A binder for this site on the pyrimidine/purine nucleoside phosphorylase of Laribacter hongkongensis faced a mixed chemical problem. It had to cover small nonpolar side chains on exposed loops while satisfying the charges and backbone groups among them. No measurements of binding were used here: every structure and outcome was a computed prediction.

Target sequence: MTHFENASIQKTANVYFDGKCISHNLTLPDGSRKSVGVILPATLEFNTGAPEIMEVLAGQCRVTLADAPASQTYEAGQSFNVPGNSHFTIEVTDTLHYVCHFG

Starting antibody Fv: VH: QVQLVESGGGVVRPGRSLRLSCAASGFTFSKNGMNWVRQAPGKGLEWVAYISKNGSIEYYRDSVKGRFTISRDDSKNTLYLQMNSLRTEDTAVYYCARLLRKIVSRKHTTTVMDVWGLGTTVTVSS VL: DIVMTQSPLSLSVTPGEPASISCRSSQSILASNGLNKLDWYLQKPGHSPQLLIYLASYRFSGVPDRFSGSGSGTEYTLKISRVEAEDVGVYYCMQTFEAPLTFGQGTKLEIK

Here is the predicted structure of the unmutated complex.
């Protein structure tokens, strides 16, 4: 299934990296927090505060975590953990569609 | 002095389990990612698994995914490899290796496997 | 998976003479930030591996300066300017560009 039902959606988008990453925050009926977004073709570096789970819906990305021994490629149907208090690089060649799961 | 010591190897039949341990000393274990690398008798090196600091990220080679679990206990300075459903092709010496972050330039860092243990032998045979 | 191919698989060298080992990757392992994600290890007989070179050309601490690395993209070379008896063992290249990490099949260095 490809959608969230009955979500509260923050109308103002989050805009990062001069428009290369755009997302909307959602709150589901059970109170869980998500964001749904896209990353355009780019290589971006994110700083992290709290840990997150990134779920890839479409496209492909190559992720290099600060501590990792190598990059890892993720595509539709895969997820990866984003460590807190760190940073990572994400390389996108085809527009990435994703869900970020908080907490 | 930085040191890694593996243990828990042995001889088991296919389908059984073993748990390997890697005891770390001489450094702040919690600040480093860790690897398992194996070497079958008379063969080359084969990377098996990685775990990040804090244990938040785990990578596995495909042939062990679902059967092996890498873990760490930072309070005991110990890295683990739980090996389930063992197969004869898992027969090898198993090394643990520390991942060290190196600054290459003011804009670049990398990571290397700078310290390796002495290895522990796992033999899977009928 | 990225396949790493070493050549030669074995070489015998007269002490004091140079040695050269090649490593080729099945795809470029040059990262977008300009770093070549290739490390070299030596496994001496009866020992665990030890790091020699990282990022194709950076010598690790304590490694003698007779060891040098070069290359980019898909082709990499480890050179020993003057082979000594202590250099005997199996040399492995390893790529760190993409998981899973993969090693070459190894190059056994022997003394004539």
């Amino acid at each position: 299934m490809t959608h969230f039902e009955n979500a509260s959606i923050q109308k103002t988008a989050n805009v990062y990296f001069d428009g290369k990453c755009i997302s909307h925050n959602l709150t589901l009926p059970d109170g869980s927090r998500k964001s749904v977004g896209v990353i355009l073709p780019a290589t971006l570096e994110f700083n992290t505060g709290a840990p997150e789970i990134m779920e890839v819906l479409a496209g492909q990305c190559r992720v290099t975590l600060a501590d990792a021994p190598a990059s890892q490629t993720y595509e539709a149907g895969q997820s990866f953990n984003v460590p807190g208090n760190s940073h990572f690089t994400i390389e996108v060649t085809d527009t990435l569609h994703y869900v970020c799961h908080f907490g | 002095q930085v040191q890694l010591v593996e243990s828990g190897g042995g001889v088991v039949r296919p389908g059984r389990s073993l748990r390997l341990s890697c005891a770390a000393s001489g450094f702040t274990f919690s600040k480093n990612g860790m690897n398992w690398v194996r070497q079958a008798p008379g063969k080359g090196l084969e990377w098996v698994a990685y775990i990040s600091k804090n244990g938040s990220i785990e990578y596995y080679r495909d042939s062990v995914k679902g059967r092996f679990t890498i873990s760490r206990d930072d309070s005991k300075n110990t890295l683990y490899l739980q090996m389930n459903s063992l197969r004869t092709e898992d027969t090898a010496v198993y090394y643990c290796a520390r991942l060290l972050r190196k600054i290459v330039s003011r804009k670049h860092t990398t990571t290397v496997m700078d310290v390796w243990g002495l290895g522990t032998t796992v033999t899977v045979s009928s | 998976d990225i396949v790493m191919t070493q050549s030669p698989l074995s070489l015998s060298v007269t002490p004091g003479e140079p040695a050269s080992i090649s490593c080729r990757s099945s795809q470029s392992i040059l990262a977008s930030n300009g770093l070549n994600k290739l490390d070299w290890y030596l496994q001496k007989p009866g020992h665990s591996p030890q790091l020699l070179i990282y990022l194709a050309s950076y010598r690790f601490s304590g490694v003698p300066d007779r060891f040098s690395g070069s290359g980019s993209g898909t082709e990499y070379t480890l050179k020993i300017s003057r082979v000594e008896a202590e250099d005997v063992g199996v040399y492995y290249c390893m790529q760190t560009f993409e998981a899973p990490l993969t090693f070459g099949q190894g190059t056994k260095l022997e003394i004539k």

Numbering is sequential along each chain. Binder residues are labelled heavy or light, and unlabelled residues belong to the target. Initially, the heavy CDR-H2 and CDR-H3 loops gathered around D67, A68 and P69, while light CDR-L3 met R62 and the strand from S71 to T73. Each candidate was compared with the parent sequence, the best design at that point.

## Candidate 1

In a word, the predicted effect of light S32Y + light E98Q was neutral. Light Q98 reduced the salt bridge with R62 to a hydrogen bond and gave up Q72 and T73, while light Y32 gained packing against T43. Gains may have offset losses, and neither swap was kept.

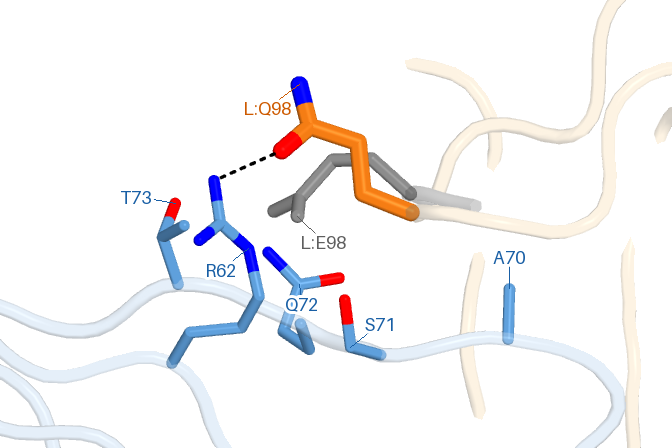
Light E98Q near R62, Q72 and T73, with the old side chain gray, the new one orange and target residues blue. These views use one predicted model apiece and draw its polar contacts as dashes; the description keeps to bonds found in a majority of the models.

## Candidate 2

The heavy I57V + heavy T111Y variant, set against the parent sequence, was modelled as an equivalent binder. The smaller valine retained L65 and P83 but no longer reached N81. Heavy Y111 hydrogen-bonded to D67 in place of threonine's bond to the A68 backbone, apparently a fair exchange. The parent sequence stood.

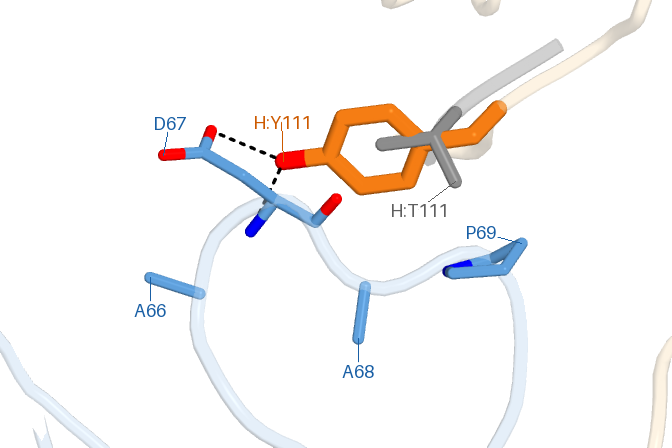
Heavy T111Y beside D67, A68 and P69.

## Candidate 3

The binder with heavy I57V + light F97D was predicted to outbind the parent sequence. Where phenylalanine had rested against R62, light D97 formed a salt bridge and preserved the backbone bonds to R62 and S71. Heavy V57 again covered L65 and P83. Charge pairing was a plausible source of the gain, although neither swap was tested alone. Both were carried forward.

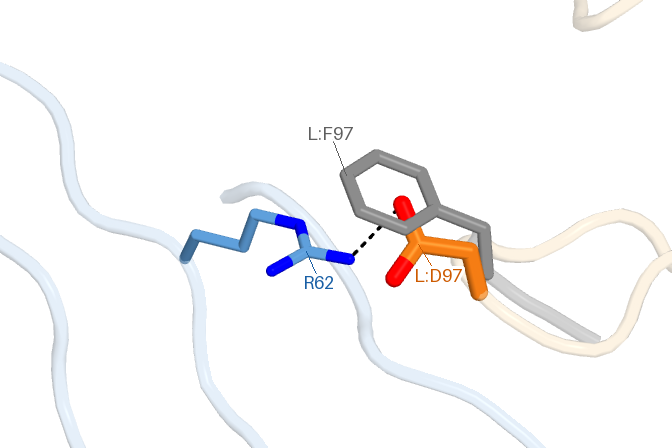
Light F97D beside R62.

## Candidate 4

With heavy S56K + heavy T111F swapped in, the binder ended up weaker in the prediction. Heavy K56 lay against P83 but lost the backbone hydrogen bond to N81. Heavy F111 covered D67 through P69, yet had no hydroxyl to bond with A68, and a salt bridge from heavy R101 to D67 also disappeared. The added packing seemingly did not repay these polar losses, and the pair was dropped.

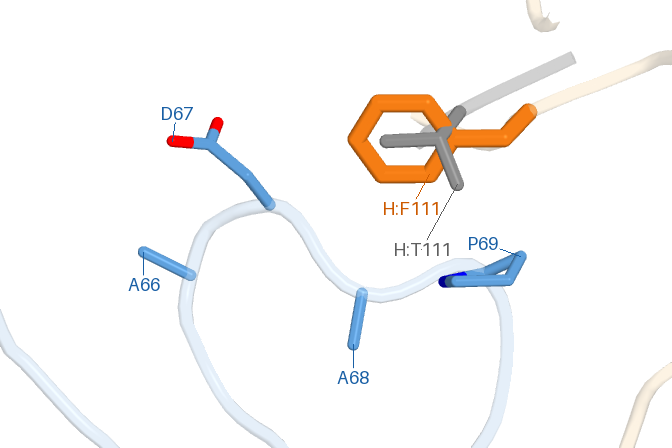
Heavy T111F with target residues A66 to P69.

## Candidate 5

Versus the parent sequence, heavy S56L + heavy T111M + light S32K was expected to bind about equally well. Heavy L56 kept the backbone bond to N81 and added packing with P83. Light K32 reached T43 and formed a salt bridge with E91, both of which serine had only grazed. Heavy M111 traded the A68 hydrogen bond for contact with P69. None of the swaps was retained.

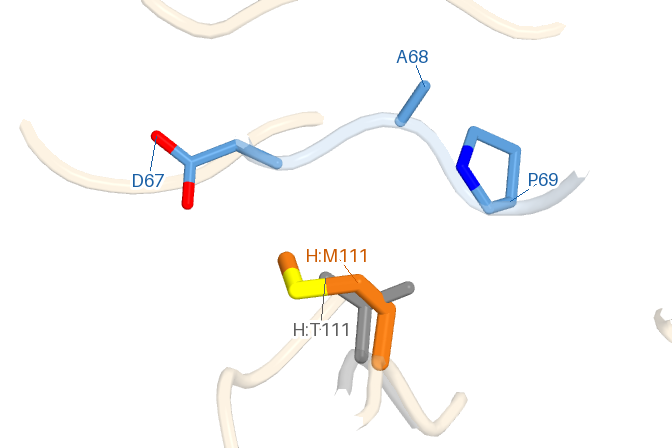
Heavy T111M next to D67, A68 and P69.

## Candidate 6

For heavy K53R, no effect on affinity was expected. Arginine reproduced the lysine's salt bridge with D67, suggesting that either positive side chain could serve this acidic residue. The lysine stayed.

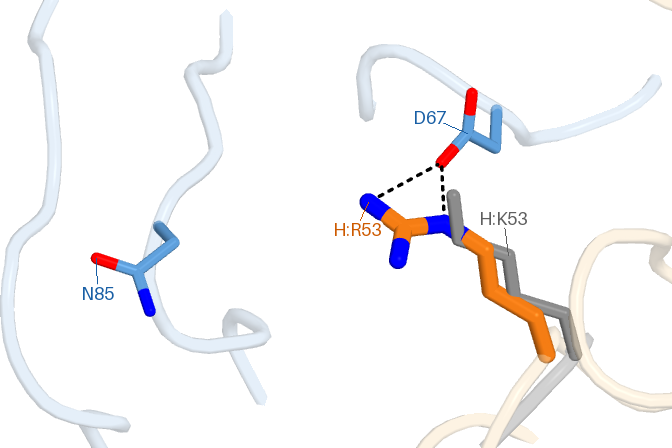
Heavy K53R with D67 and N85.

## Candidate 7

The prediction for heavy S56D + heavy L99Y + light E98H was, in short, far worse. Heavy D56 lost the backbone bond to N81, and light H98 bonded to T73 but replaced the R62 salt bridge with simple packing. Heavy Y99 still met P69, although heavy Y50, heavy Y59 and heavy T111 all lost packing, possibly because the larger ring crowded them. No single swap could be blamed, and all were discarded.

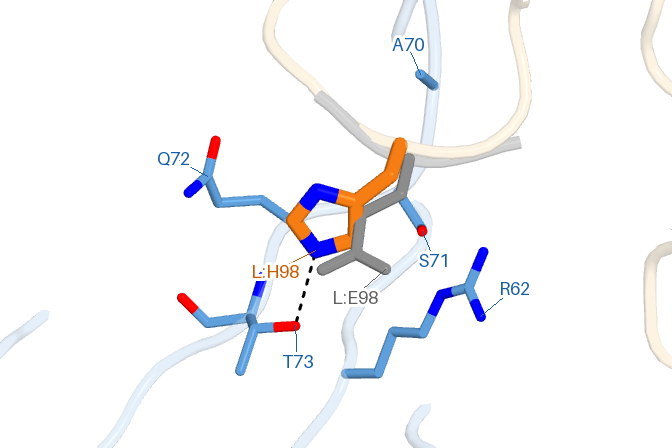
Light E98H near R62, Q72 and T73.

## Candidate 8

Set against the parent sequence, heavy S56T + heavy V57S was computed to be a much weaker binder. Heavy T56 preserved the backbone bond to N81, but heavy S57 gave up valine's packing against L65 and P83, and heavy Y59 came away from A68 and P69. A small polar residue probably left the nonpolar patch poorly covered, though its effect was not isolated. Neither swap was kept.

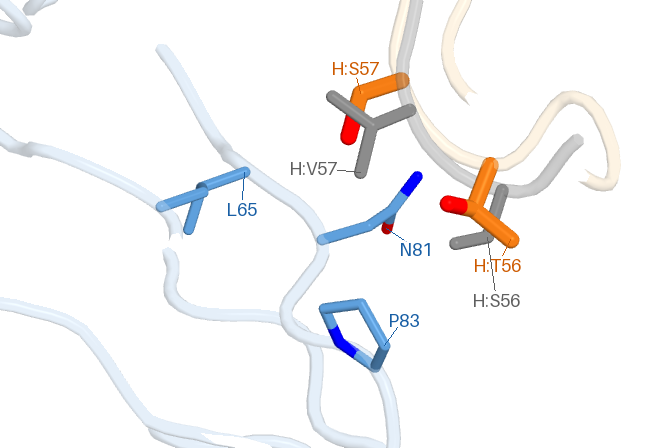
Heavy S56T + heavy V57S beside L65, N81 and P83.

## Candidate 9

The binder with heavy Y50V underperformed the parent sequence in the model. Tyrosine had hydrogen-bonded to the D67 backbone and lain across A68 and P69, whereas valine reached only P69. Nearby CDR-H2 contacts also shifted. This single swap suggested that the loop favored the reach of an aromatic ring bearing a hydroxyl, and the tyrosine remained.

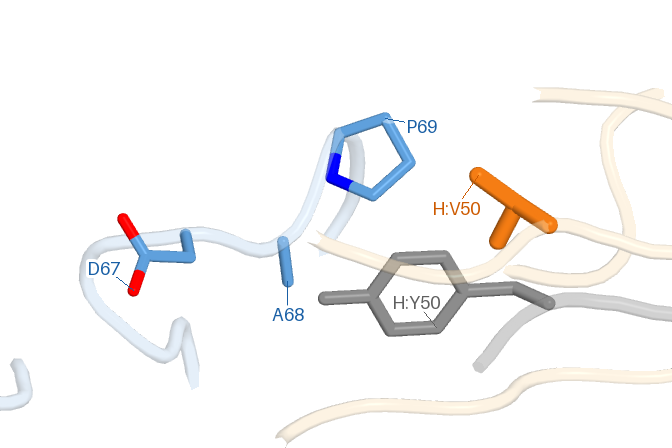
Heavy Y50V with D67, A68 and P69.

## Candidate 10

Swapping in heavy V57S + heavy R101F left a far weaker predicted binder. Heavy S57 found a hydrogen bond to the N81 backbone but again abandoned the packing with L65 and P83. Heavy F101 only brushed A66, and D67 lost its salt bridges to both heavy R101 and heavy K53. Nonpolar cover and charge pairing may both have mattered. The pair was set aside.

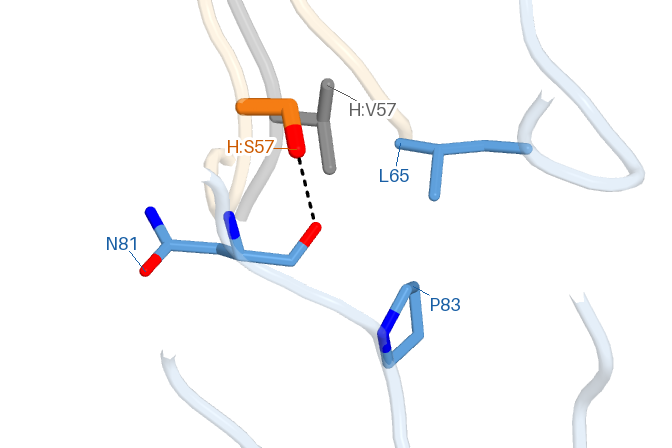
Heavy V57S near L65, N81 and P83.

## Candidate 11

Versus the parent sequence, heavy L99V + light D97E was predicted to be much the weaker binder. Light E97 reproduced the aspartate's contacts with R62 and S71. The shorter heavy V99, however, no longer reached P69, and heavy Y59 lost its hold on the same loop. That pointed toward lost packing around the proline, without excluding a cost from the longer acid. Neither swap advanced.

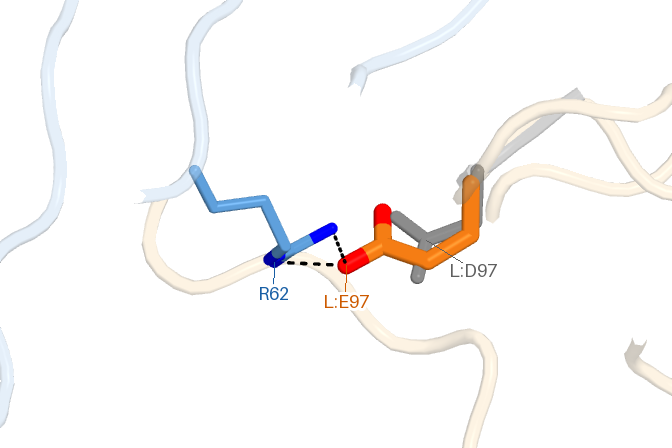
Light D97E beside R62.

## Candidate 12

The expected effect of light S32N on affinity was negligible. Asparagine hydrogen-bonded to E91, which serine had scarcely touched. Such a peripheral bond may do little more than replace bonds to water, and the serine was retained.

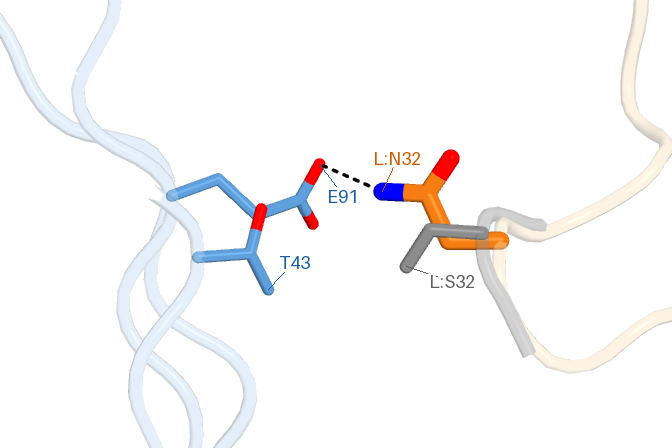
Light S32N with T43 and E91.

## Candidate 13

Summed up in a word, heavy N54D was better in the prediction. Both asparagine and aspartate made only glancing contact with P83, so the contacts did not explain the gain. The swap joined the parent sequence.

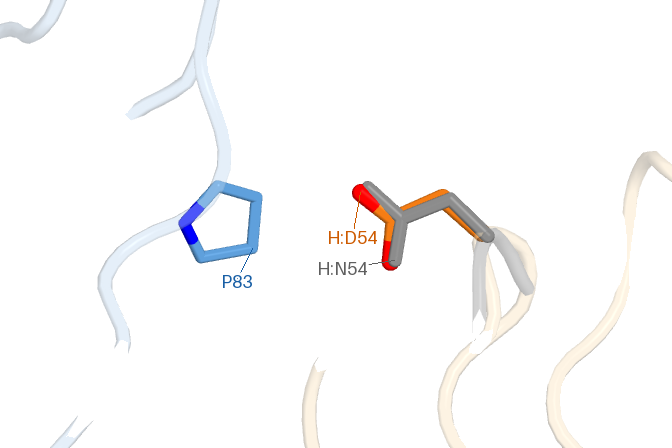
Heavy N54D near P83.

## Candidate 14

The heavy N32Y + heavy T111M variant was computed to be equivalent to the parent sequence. Heavy position 32 made no lasting contact with either side chain. Methionine again exchanged the A68 hydrogen bond for packing against P69, and heavy R101 lost its salt bridge to D67 without an evident net cost. The parent sequence was unchanged.

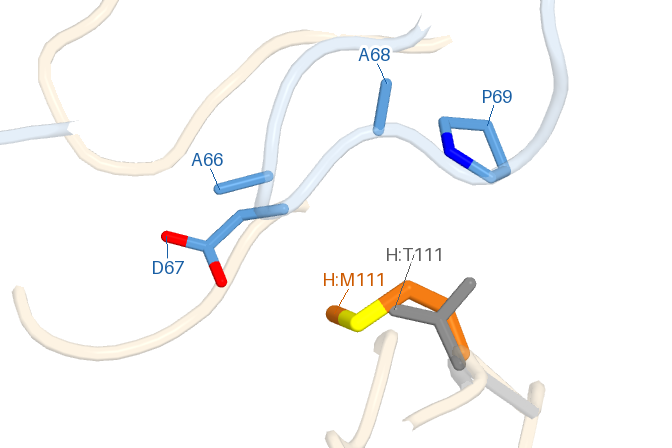
Heavy T111M with target residues A66 to P69.

## Candidate 15

The binder with heavy S56L + light E98L + light A99I outbound the parent sequence in the model. Heavy L56 added packing against P51, and light I99 against A70 and Q72, while their respective backbone bonds to N81 and S71 survived. Light L98 surrendered the R62 salt bridge and the T73 hydrogen bond, settling against S71. Broader nonpolar contact over intact backbone bonds plausibly outweighed those losses. All three swaps were carried forward, with the credit shared.

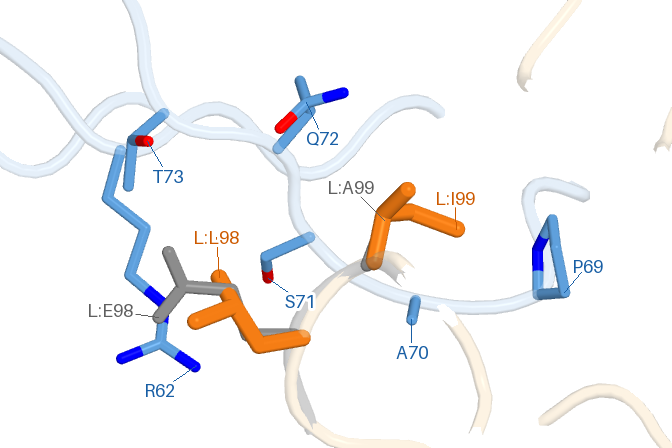
Light E98L + light A99I near R62 and target residues P69 to T73.

## Candidate 16

With heavy T111Y + light D97F + light L98E swapped in, predicted binding ended up weaker. Light E98 regained its bonds to R62 and T73, and heavy Y111 bonded to D67 instead of A68. Light F97 kept its backbone bonds but could not form the aspartate's salt bridge with R62, and heavy R101 lost its pairing with D67. An acid may have been more useful at light position 97 than at light position 98, although the heavy swap clouded that comparison. The set was dropped.

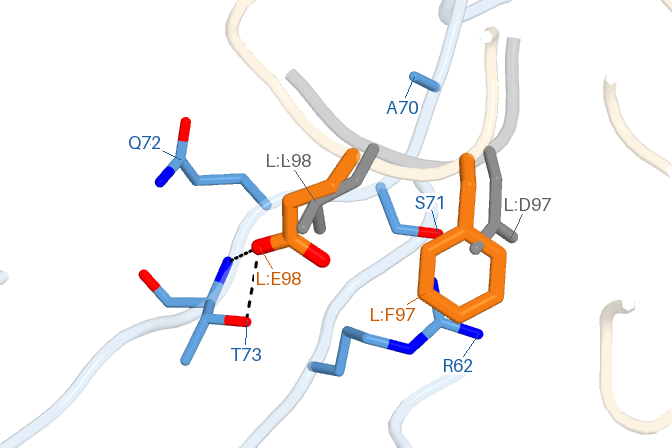
Light D97F + light L98E beside R62, S71, Q72 and T73.

## Candidate 17

Relative to the parent sequence, heavy Y50V + heavy Y59S + light D97W was expected to bind far more weakly. Heavy V50 lost the bond to the D67 backbone, and heavy S59 offered a hydrogen bond to Q72 in place of ring packing against P69 and Q72. Light W97 lay against R62 without pairing its charge. Heavy Y50V had already been unfavorable alone, and the other losses probably compounded it. None was kept.

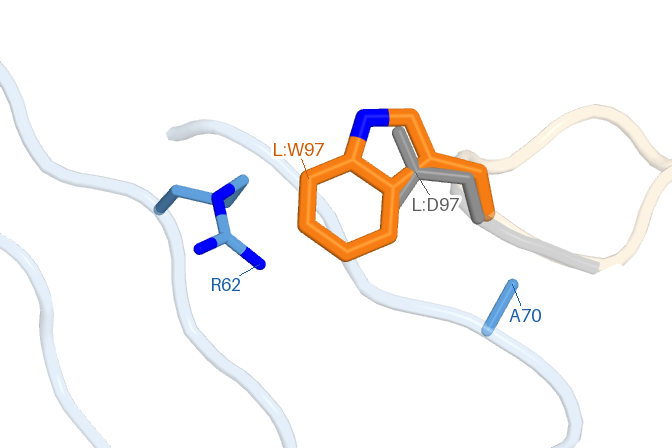
Light D97W with R62 and A70.

## Candidate 18

For heavy T111M + light L98E, essentially no change in affinity was expected. Methionine stayed against D67 but lost the A68 hydrogen bond. Light E98 gave up leucine's packing with S71 and this time only skimmed R62, suggesting that the leucine was not essential. The parent sequence stood.

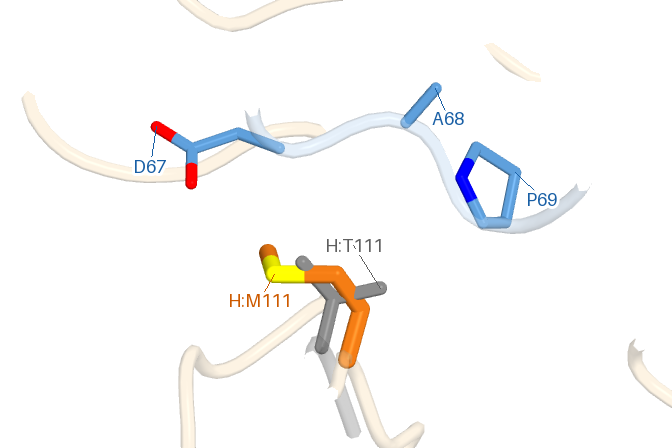
Heavy T111M beside D67, A68 and P69.

## Candidate 19

In a word, the prediction for heavy T109S + heavy T111M + light L98E was neutral. Heavy position 109 had no stable target contact before or after, and heavy M111 rested against D67 and A68 without threonine's hydrogen bond. Light E98 exchanged S71 packing for the R62 salt bridge, again consistent with a tolerant position. These swaps were not adopted.

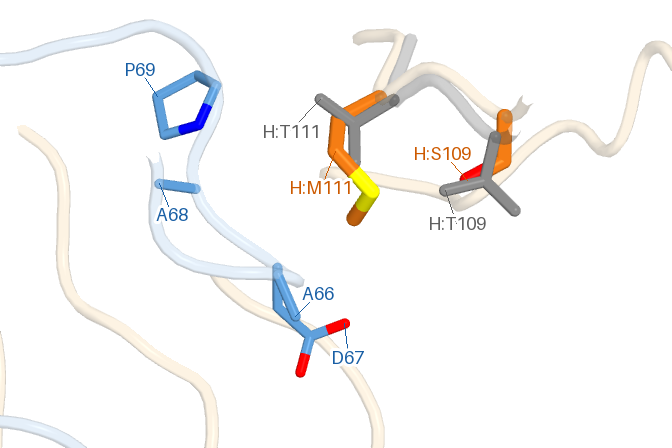
Heavy T109S + heavy T111M with target residues A66 to P69.

## The final design and the target's preferences

The best design overall was candidate 15, which was predicted to bind far better than the start. It carried heavy N54D + heavy S56L + heavy I57V and light F97D + light E98L + light A99I.

Final sequence: VH: QVQLVESGGGVVRPGRSLRLSCAASGFTFSKNGMNWVRQAPGKGLEWVAYISKDGLVEYYRDSVKGRFTISRDDSKNTLYLQMNSLRTEDTAVYYCARLLRKIVSRKHTTTVMDVWGLGTTVTVSS VL: DIVMTQSPLSLSVTPGEPASISCRSSQSILASNGLNKLDWYLQKPGHSPQLLIYLASYRFSGVPDRFSGSGSGTEYTLKISRVEAEDVGVYYCMQTDLIPLTFGQGTKLEIK

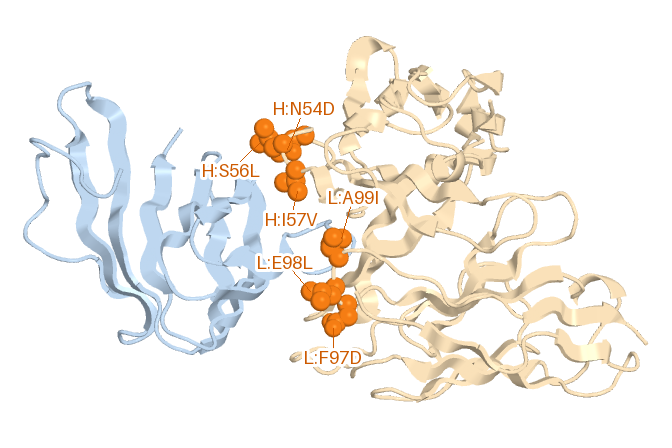
The whole final complex, with the target pale blue, the binder pale orange and side chains that differ from the start as orange spheres.

The predictions favored a binder that enclosed the D67 to P69 loop. Tyrosines at heavy positions 50 and 59 and leucines at heavy 99 and light 101 surrounded P69, while the positive side chains of heavy K53 and heavy R101 paired with D67. Arginine served equally at heavy 53. On one flank, L65 and P83 favored a branched nonpolar residue at heavy 57. On the other, the better designs placed aspartate at light 97 against R62, with light 97 and light 99 bonding to the S71 backbone.

Larger nonpolar residues at heavy 56, light 98 and light 99 were favored as a group, although light 98 also tolerated glutamate. Aspartate at heavy 54 helped for reasons the contacts did not reveal. Heavy 111 accepted threonine or methionine, and added contacts from light 32 brought no evident gain.

The predictions argued against replacing heavy Y50 with a small side chain. They also disfavored combinations that put serine at heavy 57 or heavy 59, resized heavy L99, returned an aromatic ring to light 97, or broke the backbone bond between heavy 56 and N81.